Engineer: The target is a bacterial addiction module antidote protein of the HigA family.

Target sequence: MVRVPKYGPPTHPGEMLFEEFLEPLKMTQVELAERLGVSYPRINELIHGKRGVTPDTALRLERLFGMEAQFWLNLQLAWDLYHVSHSPSAKVIRKIKLLPGLARGVNG

Starting nanobody, numbered sequentially along the chain: QVQLVESGGGLVQAGGSLRLSCAASGFEFDDREMYWYRQAPGKEREWVAAIDNKKGRTEYADSVKGRFTISRDNAKNTVYLQMNSLKPEDTAVYYCYVLMKGKYWGQGTQVTVSA

Folding the sequences together gives this model.
Amino acid sequence: MVRVPKYGPPTHPGEMLFEEFLEPLKMTQVELAERLGVSYPRINELIHGKRGVTPDTALRLERLFGMEAQFWLNLQLAWDLYHVSHSPSAKVIRKIKLLPGLARGVNG
Amino acid sequence: QVQLVESGGGLVQAGGSLRLSCAASGFEFDDREMYWYRQAPGKEREWVAAIDNKKGRTEYADSVKGRFTISRDNAKNTVYLQMNSLKPEDTAVYYCYVLMKGKYWGQGTQVTVSA
């Protein structure tokens, strides 16, 4: 289950990738792109938070680093939920009324 | 204190060449992938080239492939950009860049390519 942080933005998957994998392993972005078989701009944009992780990228990261694709996708989901929740559209979303007879199924 | 200082920019006619240099200090240069970016007036800063810290692996933006060459001299803590067959659309401020726990940019060097 993915939670939206209450007190600050979550870690972008690119930040996680750089700080917890590339830095400790001393792997460059050029080497990562080569090993994953993807273009360099795709990696650079991910690391800089300008591109999200897709299922294709998450599966490639799972193969290379052993960390499950769902780990990466959960980071992306939390990031996206946070930013939508703090965007102008959040005002519109909060006005959507619960359908009569239903209860909100929020995590407790 | 991380410092990146670019030099070598100037005015050149289309078809000409320039060699940019970036002197780096304040970090372990041999451990870091280095980059060139550029920014034309009114546009976002864009990636141009990258060179890793090992064996000189390089990558280039499509717009400069075959014309620009990034290289490094680890003994001098310096990264270079050799720019050949310059076009007016290469006119921009060129920035040296490194990513560590923060993003570090040089002050930039102006390259102007006249028709």

Analyst: All structures and binding changes here are a computational model's predictions, not observations.

Engineer: The first candidate changes the nanobody's asparagine 53 to serine, arginine 57 to leucine and leucine 99 to tyrosine. On the target, Asn53 grazes Thr28, Arg57 lies against Val30 and forms a salt bridge with Glu34, and Leu99 rests on Phe18. How would this change engagement?

Analyst: It weakens predicted engagement, and no reliable pose emerges. Losing the salt bridge may contribute, but the mutations can't be separated. The starting design stays as our reference, the best so far.

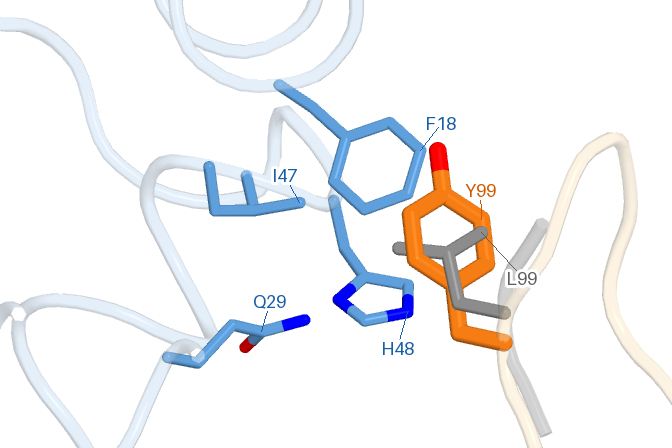
Leucine 99 to tyrosine near the target's Phe18, Gln29, Ile47 and His48, with the old side chain gray, the new one orange and target residues blue. Dashes in these pictures mark polar contacts in a single prediction; the description keeps to bonds found in a majority of the models.

Engineer: Take alanine 50 to leucine, glutamate 59 to leucine and leucine 99 to aspartate. Ala50 and Glu59, in CDR2, both touch the target's Tyr40, Glu59 also meets its Val30, and Leu99 covers its Phe18. Tell me whether binding is affected.

Analyst: It seems to be: modelled binding weakens, with no dependable placement. Crowding around the target's Tyr40 is one possible cause.

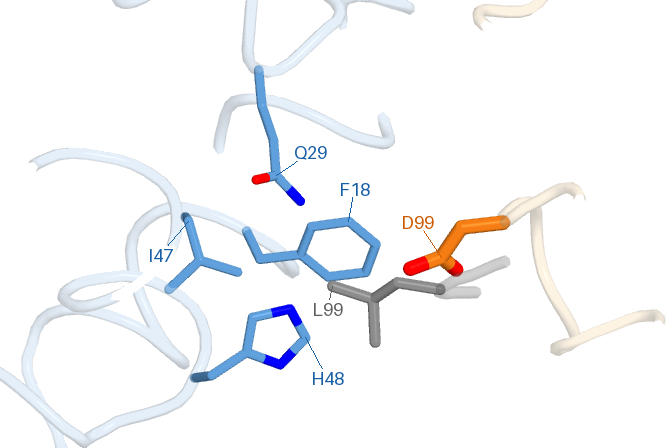
Leucine 99 to aspartate, with the target's Phe18, Gln29, Ile47 and His48.

Engineer: Is binding impaired by alanine 50 to leucine, arginine 57 to histidine and tyrosine 97 to arginine? These residues contact, respectively, the target's Tyr40, its Val30 and Glu34, and its His48.

Analyst: Yes, it's predicted to be impaired, and the pose is uncertain. Histidine is shorter than arginine and mostly uncharged, so it may not sustain the salt bridge, though any of these mutations could be responsible.

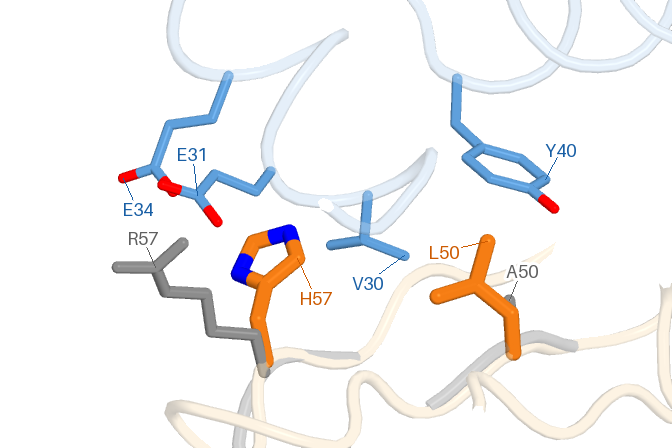
Alanine 50 to leucine and arginine 57 to histidine, overlaid on the reference pose near the target's Val30, Glu31, Glu34 and Tyr40.

Engineer: Consider asparagine 53 to arginine alone, where CDR2 only brushes the target's Thr28. Is this candidate predicted to bind more strongly?

Analyst: No, it appears comparable. Arg53 reaches a target loop, lying against Lys26 and hydrogen-bonding to its backbone. An exposed bond like that may gain little over a bond to water. The reference stays.

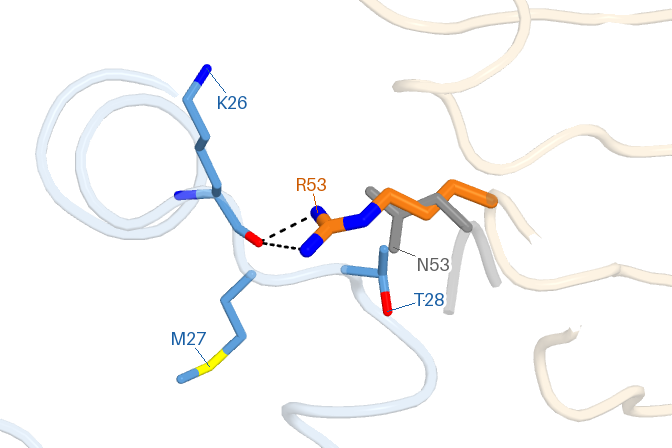
Asparagine 53 to arginine beside the target's Lys26, Met27 and Thr28.

Engineer: How would asparagine 53 to serine, leucine 99 to methionine and methionine 100 to glutamine change engagement? Asn53 skims the target's Thr28, Leu99 sits on its Phe18, and Met100 has only marginal contact with its Phe18 and Glu23.

Analyst: Engagement is predicted to weaken. No convincing pose forms, so contacts can't explain why these fairly mild mutations cost anything.

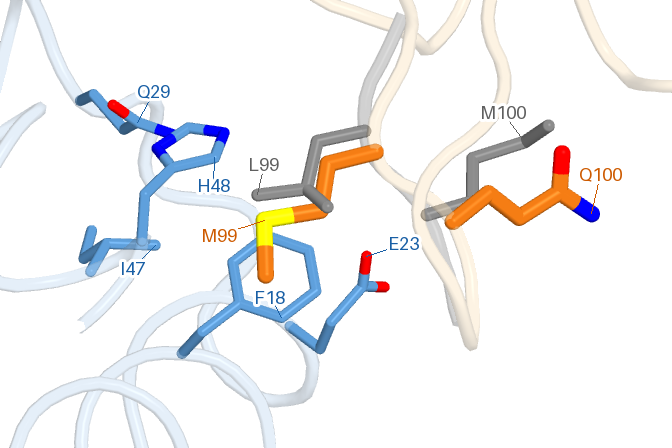
Leucine 99 to methionine and methionine 100 to glutamine, with the target's Phe18, Glu23, Gln29, Ile47 and His48.

Engineer: Tyr97, in CDR3, presses against the target's His48 and hydrogen-bonds to it. Tell me whether tyrosine 97 to serine matters.

Analyst: It seems to: computed binding weakens, without a trustworthy pose. Serine keeps a hydroxyl, but probably lacks the reach and ring surface to meet the histidine.

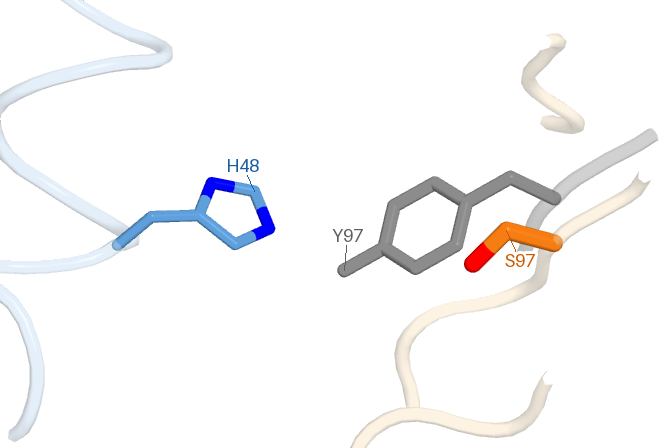
Tyrosine 97 to serine beside the target's His48.

Engineer: Is binding impaired by arginine 57 to glutamate, glutamate 59 to aspartate and lysine 103 to glutamate? On the target, Arg57 pairs with Glu34, Glu59 touches Val30 and Tyr40, and Lys103 leans on His48.

Analyst: Yes, in the prediction, and the complex has no settled arrangement. Glu57 would put a negative charge near the target's Glu31 and Glu34. Repulsion is plausible, although this candidate doesn't isolate it.

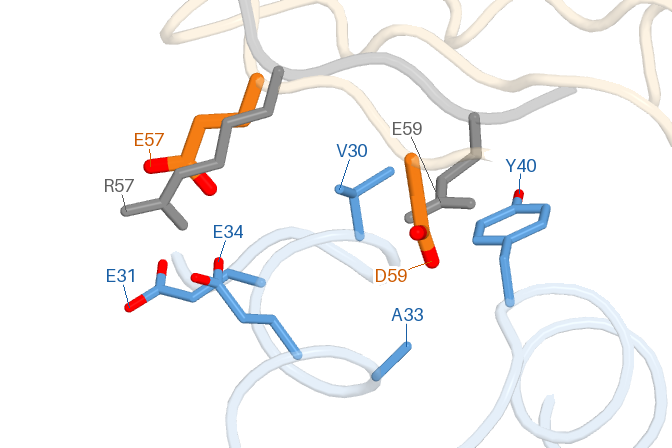
Arginine 57 to glutamate and glutamate 59 to aspartate, with the target's Val30, Glu31, Ala33, Glu34 and Tyr40.

Engineer: Now arginine 32 to lysine, tyrosine 97 to asparagine and leucine 99 to glutamate. Arg32, in CDR1, makes a salt bridge with the target's Glu23, while Tyr97 and Leu99 meet its His48 and Phe18. Is stronger binding predicted?

Analyst: No, it appears weaker, with no reliable pose. Removing the ring at 97 could be enough, judging by the serine candidate, so this says little about the other mutations individually.

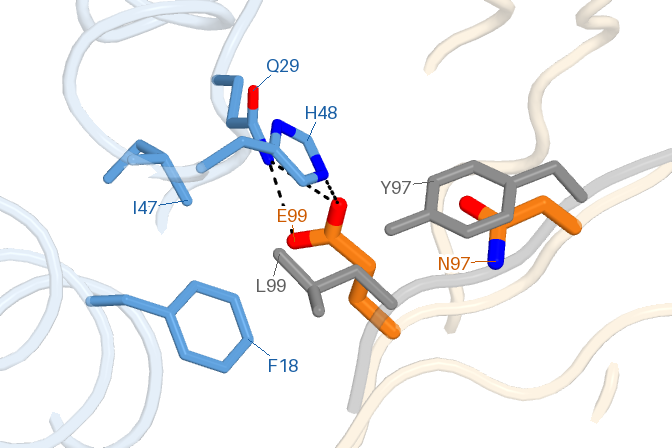
Leucine 99 to glutamate and tyrosine 97 to asparagine, with the target's Phe18, Gln29, Ile47 and His48.

Engineer: How would tyrosine 97 to tryptophan alone change engagement, given the tyrosine's packing and hydrogen bond with the target's His48?

Analyst: It weakens modelled engagement and leaves the placement unresolved. Aromatic character evidently isn't sufficient. With both smaller and larger replacements losing, I infer that tyrosine's particular size and shape suit this spot.

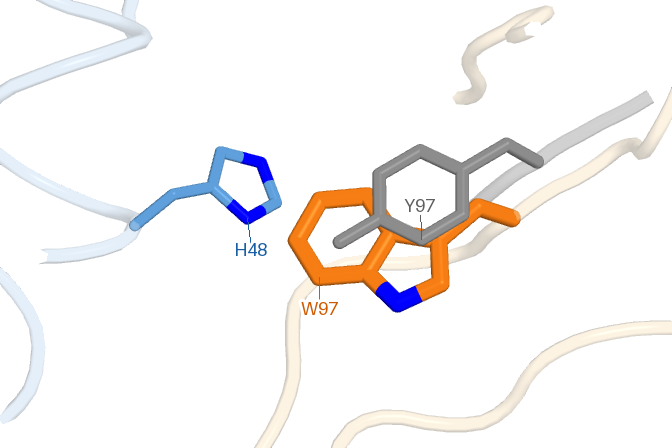
Tyrosine 97 to tryptophan beside the target's His48.

Engineer: Tell me whether arginine 32 to leucine, aspartate 52 to glycine and leucine 99 to glycine affect binding. On the target, Arg32 pairs with Glu23, Asp52 lies against Thr28 and Val30, and Leu99 touches Phe18.

Analyst: They seem to: predicted binding weakens, and no firm pose results. Leucine can't form the salt bridge, and the glycines remove contact surface and may loosen the loops. Their separate costs are unknown.

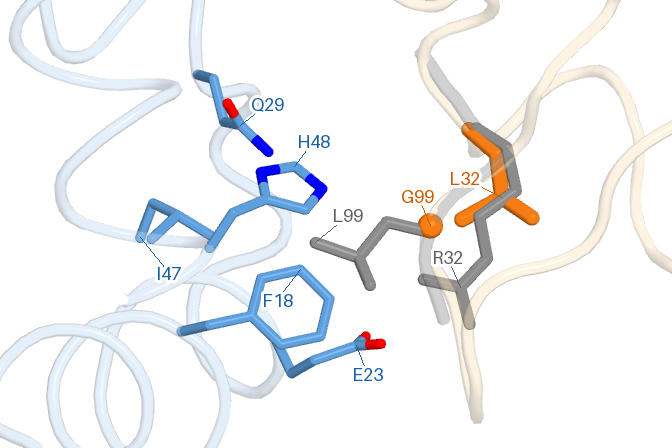
Leucine 99 to glycine and arginine 32 to leucine, overlaid on the reference pose near the target's Phe18, Glu23, Gln29, Ile47 and His48.

Engineer: Is binding impaired by aspartate 31 to isoleucine, arginine 32 to tyrosine and methionine 100 to leucine? Asp31 has no lasting target contact, Arg32 pairs with the target's Glu23, and Met100 grazes its Phe18 and Glu23.

Analyst: Yes, it's expected to be, and the pose is unreliable. I suspect the lost positive charge at 32, since that residue has the clearest contact, but it hasn't changed alone.

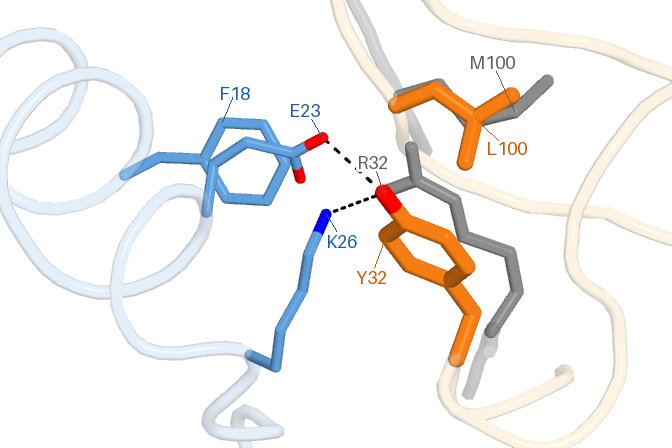
Arginine 32 to tyrosine and methionine 100 to leucine, with the target's Phe18, Glu23 and Lys26.

Engineer: Glu33, in CDR1, lies along the target's Thr28, Gln29 and Val30, hydrogen-bonding to the backbone of the latter two. Is the glutamate 33 to asparagine candidate predicted to bind more strongly?

Analyst: No, it appears to bind more weakly, with no credible pose. Exposed backbone NH groups at the start of a helix welcome a carboxylate. Asparagine, shorter and neutral, probably can't supply the same anchor.

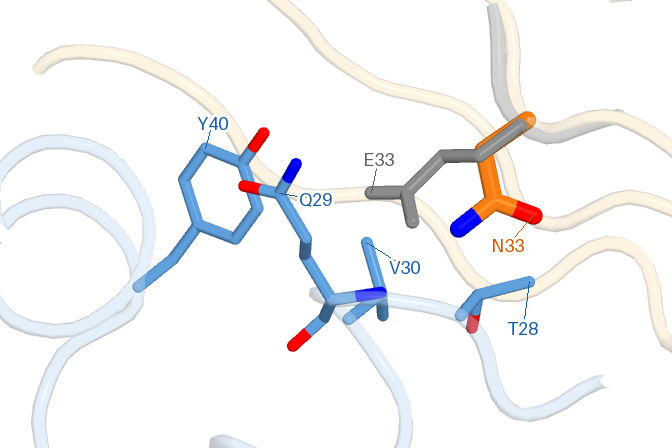
Glutamate 33 to asparagine, overlaid on the reference pose near the target's Thr28, Gln29, Val30 and Tyr40.

Engineer: How would alanine 50 to methionine change engagement? The alanine sits against the target's Tyr40.

Analyst: It weakens computed engagement, and the nanobody finds no clear position. The tyrosine probably approaches so closely that even a flexible longer side chain gets in its way.

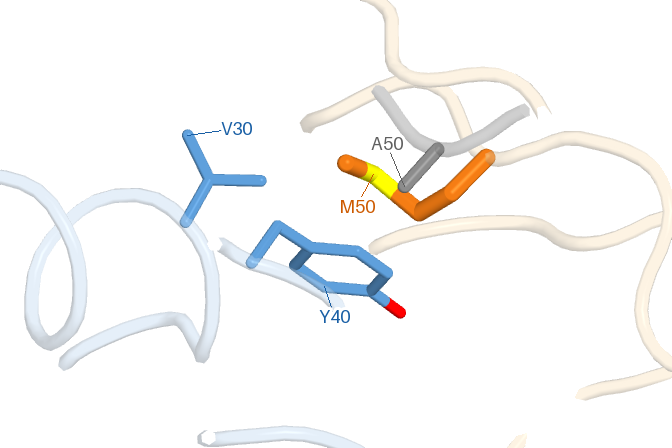
Alanine 50 to methionine near the target's Val30 and Tyr40.

Engineer: Tell me whether aspartate 52 to tyrosine affects binding. Asp52 nestles against the target's Thr28 and Val30.

Analyst: It seems to: binding is predicted to weaken, with the pose in doubt. A large ring may not fit there, or the aspartate's polar group may be needed.

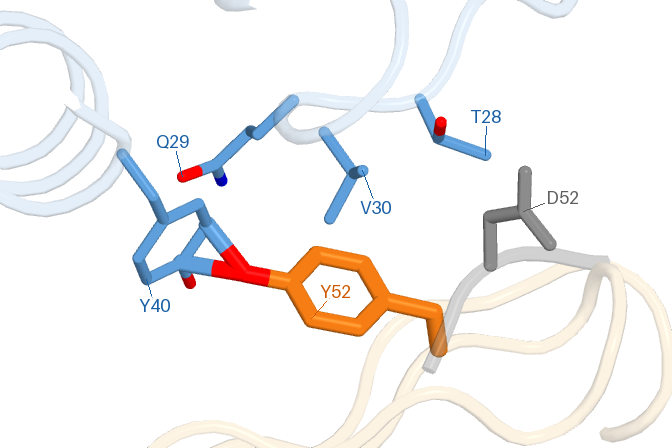
Aspartate 52 to tyrosine, with the target's Thr28, Gln29, Val30 and Tyr40.

Engineer: Is binding impaired by tyrosine 35 to glutamine, asparagine 53 to arginine and methionine 100 to phenylalanine? Tyr35, in CDR1, hydrogen-bonds to the target's Gln29. Asn53 just reaches its Thr28, and Met100 its Phe18 and Glu23.

Analyst: Not at all; predicted binding is greatly enhanced, and this becomes the reference. Gln35 hydrogen-bonds to the target's Tyr40 and Asn44, and the nanobody's Glu33 now also touches and hydrogen-bonds to that Tyr40. Arg53 bonds to the backbone of the target's Lys26 and forms a salt bridge with its Glu31. Phe100 makes no persistent contact.

A slimmer polar residue at 35 may let the surfaces fit more closely. Still, although Arg53 alone made little difference, the gain can be credited only to the combination.

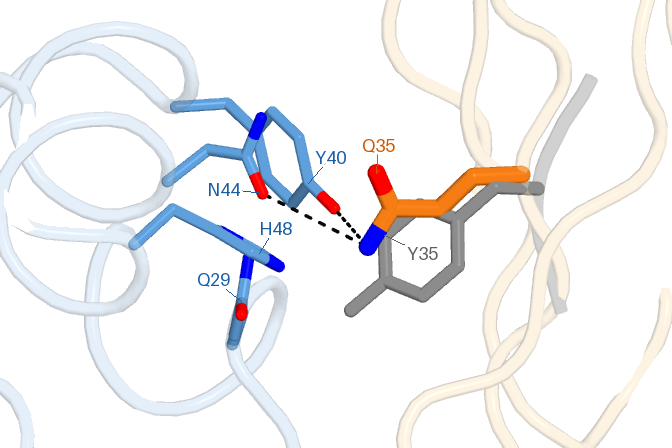
Tyrosine 35 to glutamine, with the target's Gln29, Tyr40, Asn44 and His48.

Engineer: From that reference, take arginine 53 to lysine, tyrosine 97 to tryptophan and leucine 99 to lysine. On the target, Arg53 holds Lys26 and Glu31, Tyr97 meets His48, and Leu99 meets Phe18. Is stronger binding predicted?

Analyst: No, it appears far weaker. Lys53 keeps the backbone bond and touches the target's Thr28, but loses the salt bridge. Trp97 packs against the target's Phe18 and His48 without tyrosine's hydrogen bond, and the nanobody's Lys103 leaves that histidine, though its Tyr37 gains a bond there. Lys99 keeps the Phe18 contact and forms salt bridges with the target's Glu19 and Glu23, so new charge pairs don't guarantee a gain. Trp97 is a suspect, having already lost on its own.

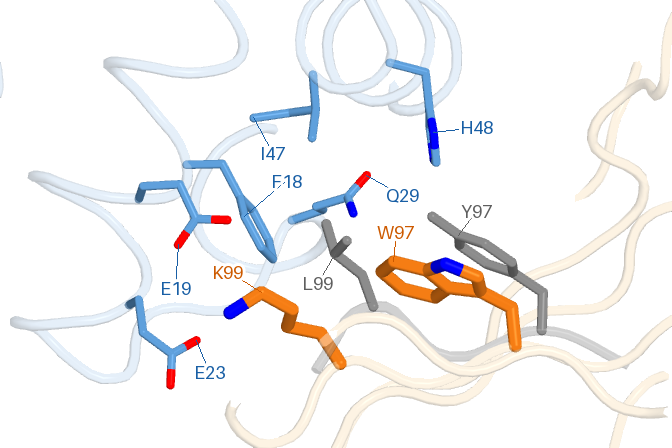
Leucine 99 to lysine and tyrosine 97 to tryptophan, with the target's Phe18, Glu19, Glu23, Gln29, Ile47 and His48.

Engineer: How would alanine 50 to leucine alone change the reference's engagement? Ala50 still touches the target's Tyr40.

Analyst: It sharply weakens predicted engagement, leaving no dependable pose. Together with the methionine result, that suggests there is little room beyond a methyl group.

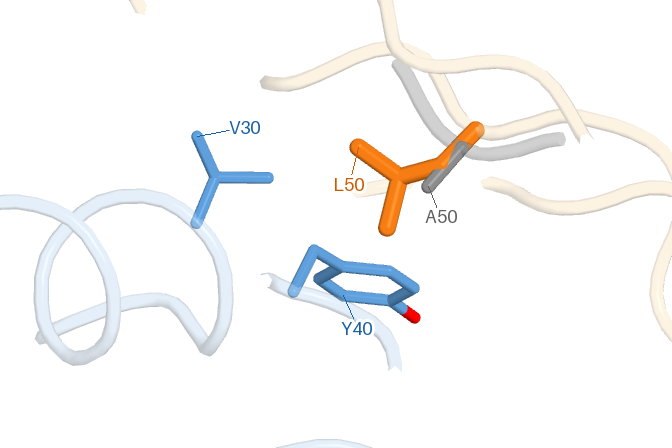
Alanine 50 to leucine near the target's Val30 and Tyr40.

Engineer: Tell me whether glutamate 59 to aspartate affects binding. In this reference, Glu59 rests on the target's Tyr40.

Analyst: It seems to: modelled binding weakens. Asp59 still touches that tyrosine, and the nanobody's Arg53 adds packing on the target's Lys26, so the contacts don't explain the loss. The charge is unchanged, which suggests length matters.

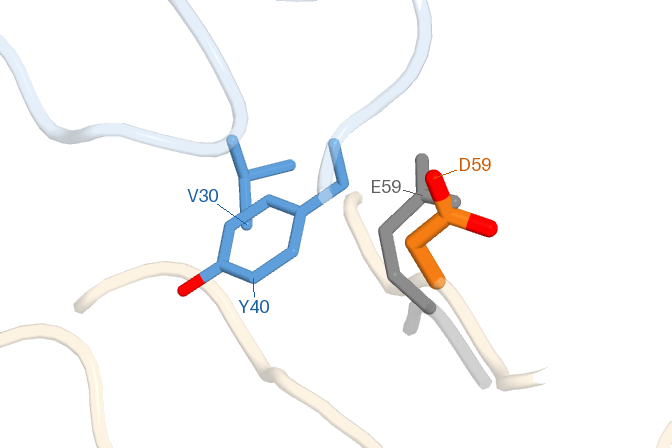
Glutamate 59 to aspartate near the target's Val30 and Tyr40.

Engineer: Is binding impaired by leucine 99 to glutamate alone? Leu99, in CDR3, lies against the target's Phe18.

Analyst: Not at all; it's predicted to be enhanced, and this becomes the reference. Glu99 keeps the Phe18 contact and adds a hydrogen bond to the target's Gln29, the former partner of the nanobody's Tyr35. Its stem probably provides packing while its tip satisfies the glutamine.

In the framework, Tyr37 gains packing and a hydrogen bond with the target's His48, and Trp47 reaches its Asn44. Meanwhile Tyr97 loses its hydrogen bond to that histidine, and Lys103 its contact. Glu99 appeared earlier in a weaker candidate, but that one lacked Tyr97 and still had Tyr35, so context probably matters.

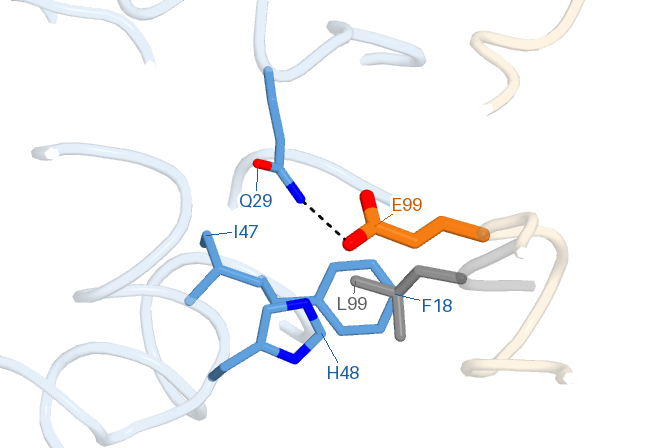
Leucine 99 to glutamate, with the target's Phe18, Gln29, Ile47 and His48.

Engineer: Which design is best overall?

Analyst: This one, carrying tyrosine 35 to glutamine, asparagine 53 to arginine, leucine 99 to glutamate and methionine 100 to phenylalanine. It is predicted to bind far better than the start, with moderate confidence in the interface.

Final sequence: QVQLVESGGGLVQAGGSLRLSCAASGFEFDDREMQWYRQAPGKEREWVAAIDRKKGRTEYADSVKGRFTISRDNAKNTVYLQMNSLKPEDTAVYYCYVEFKGKYWGQGTQVTVSA

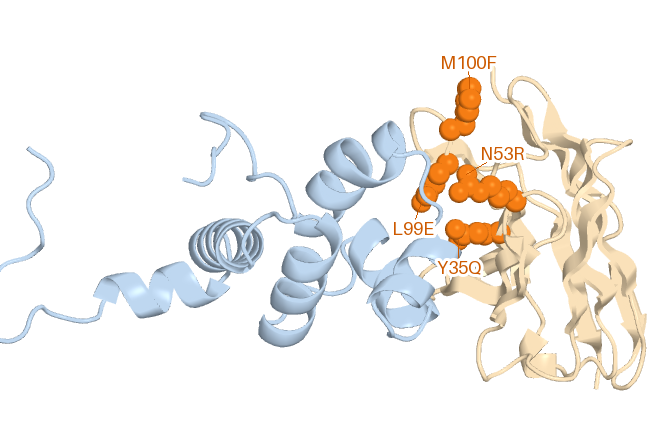
The whole final complex, target pale blue and nanobody pale orange, with side chains that differ from the start as orange spheres.

Engineer: What does this target want from a binder?

Analyst: The predictions favor a close fit to its mostly helical surface. Along the target's Thr28 to Val30, they favor Glu33 anchoring the backbone and a compact Asp52 alongside. Around its Tyr40 and Asn44, they favor a small Ala50, a full-length Glu59 and polar Gln35, supported by framework Tyr37 and Trp47. Its His48 suits Tyr97, apparently more for shape than for a hydrogen bond. Its Phe18 and Gln29 suit Glu99, which can both pack and accept a hydrogen bond.

The best design also pairs Arg32, Arg53 and Arg57 with the target's Glu23, Glu31 and Glu34, respectively, though none is shown to help in isolation. Gln35 and Phe100 likewise have support only as part of a combination.

The predictions argue against bulk at nanobody positions 50 and 52, shorter side chains at 33 and 59, and either shrinking or enlarging Tyr97.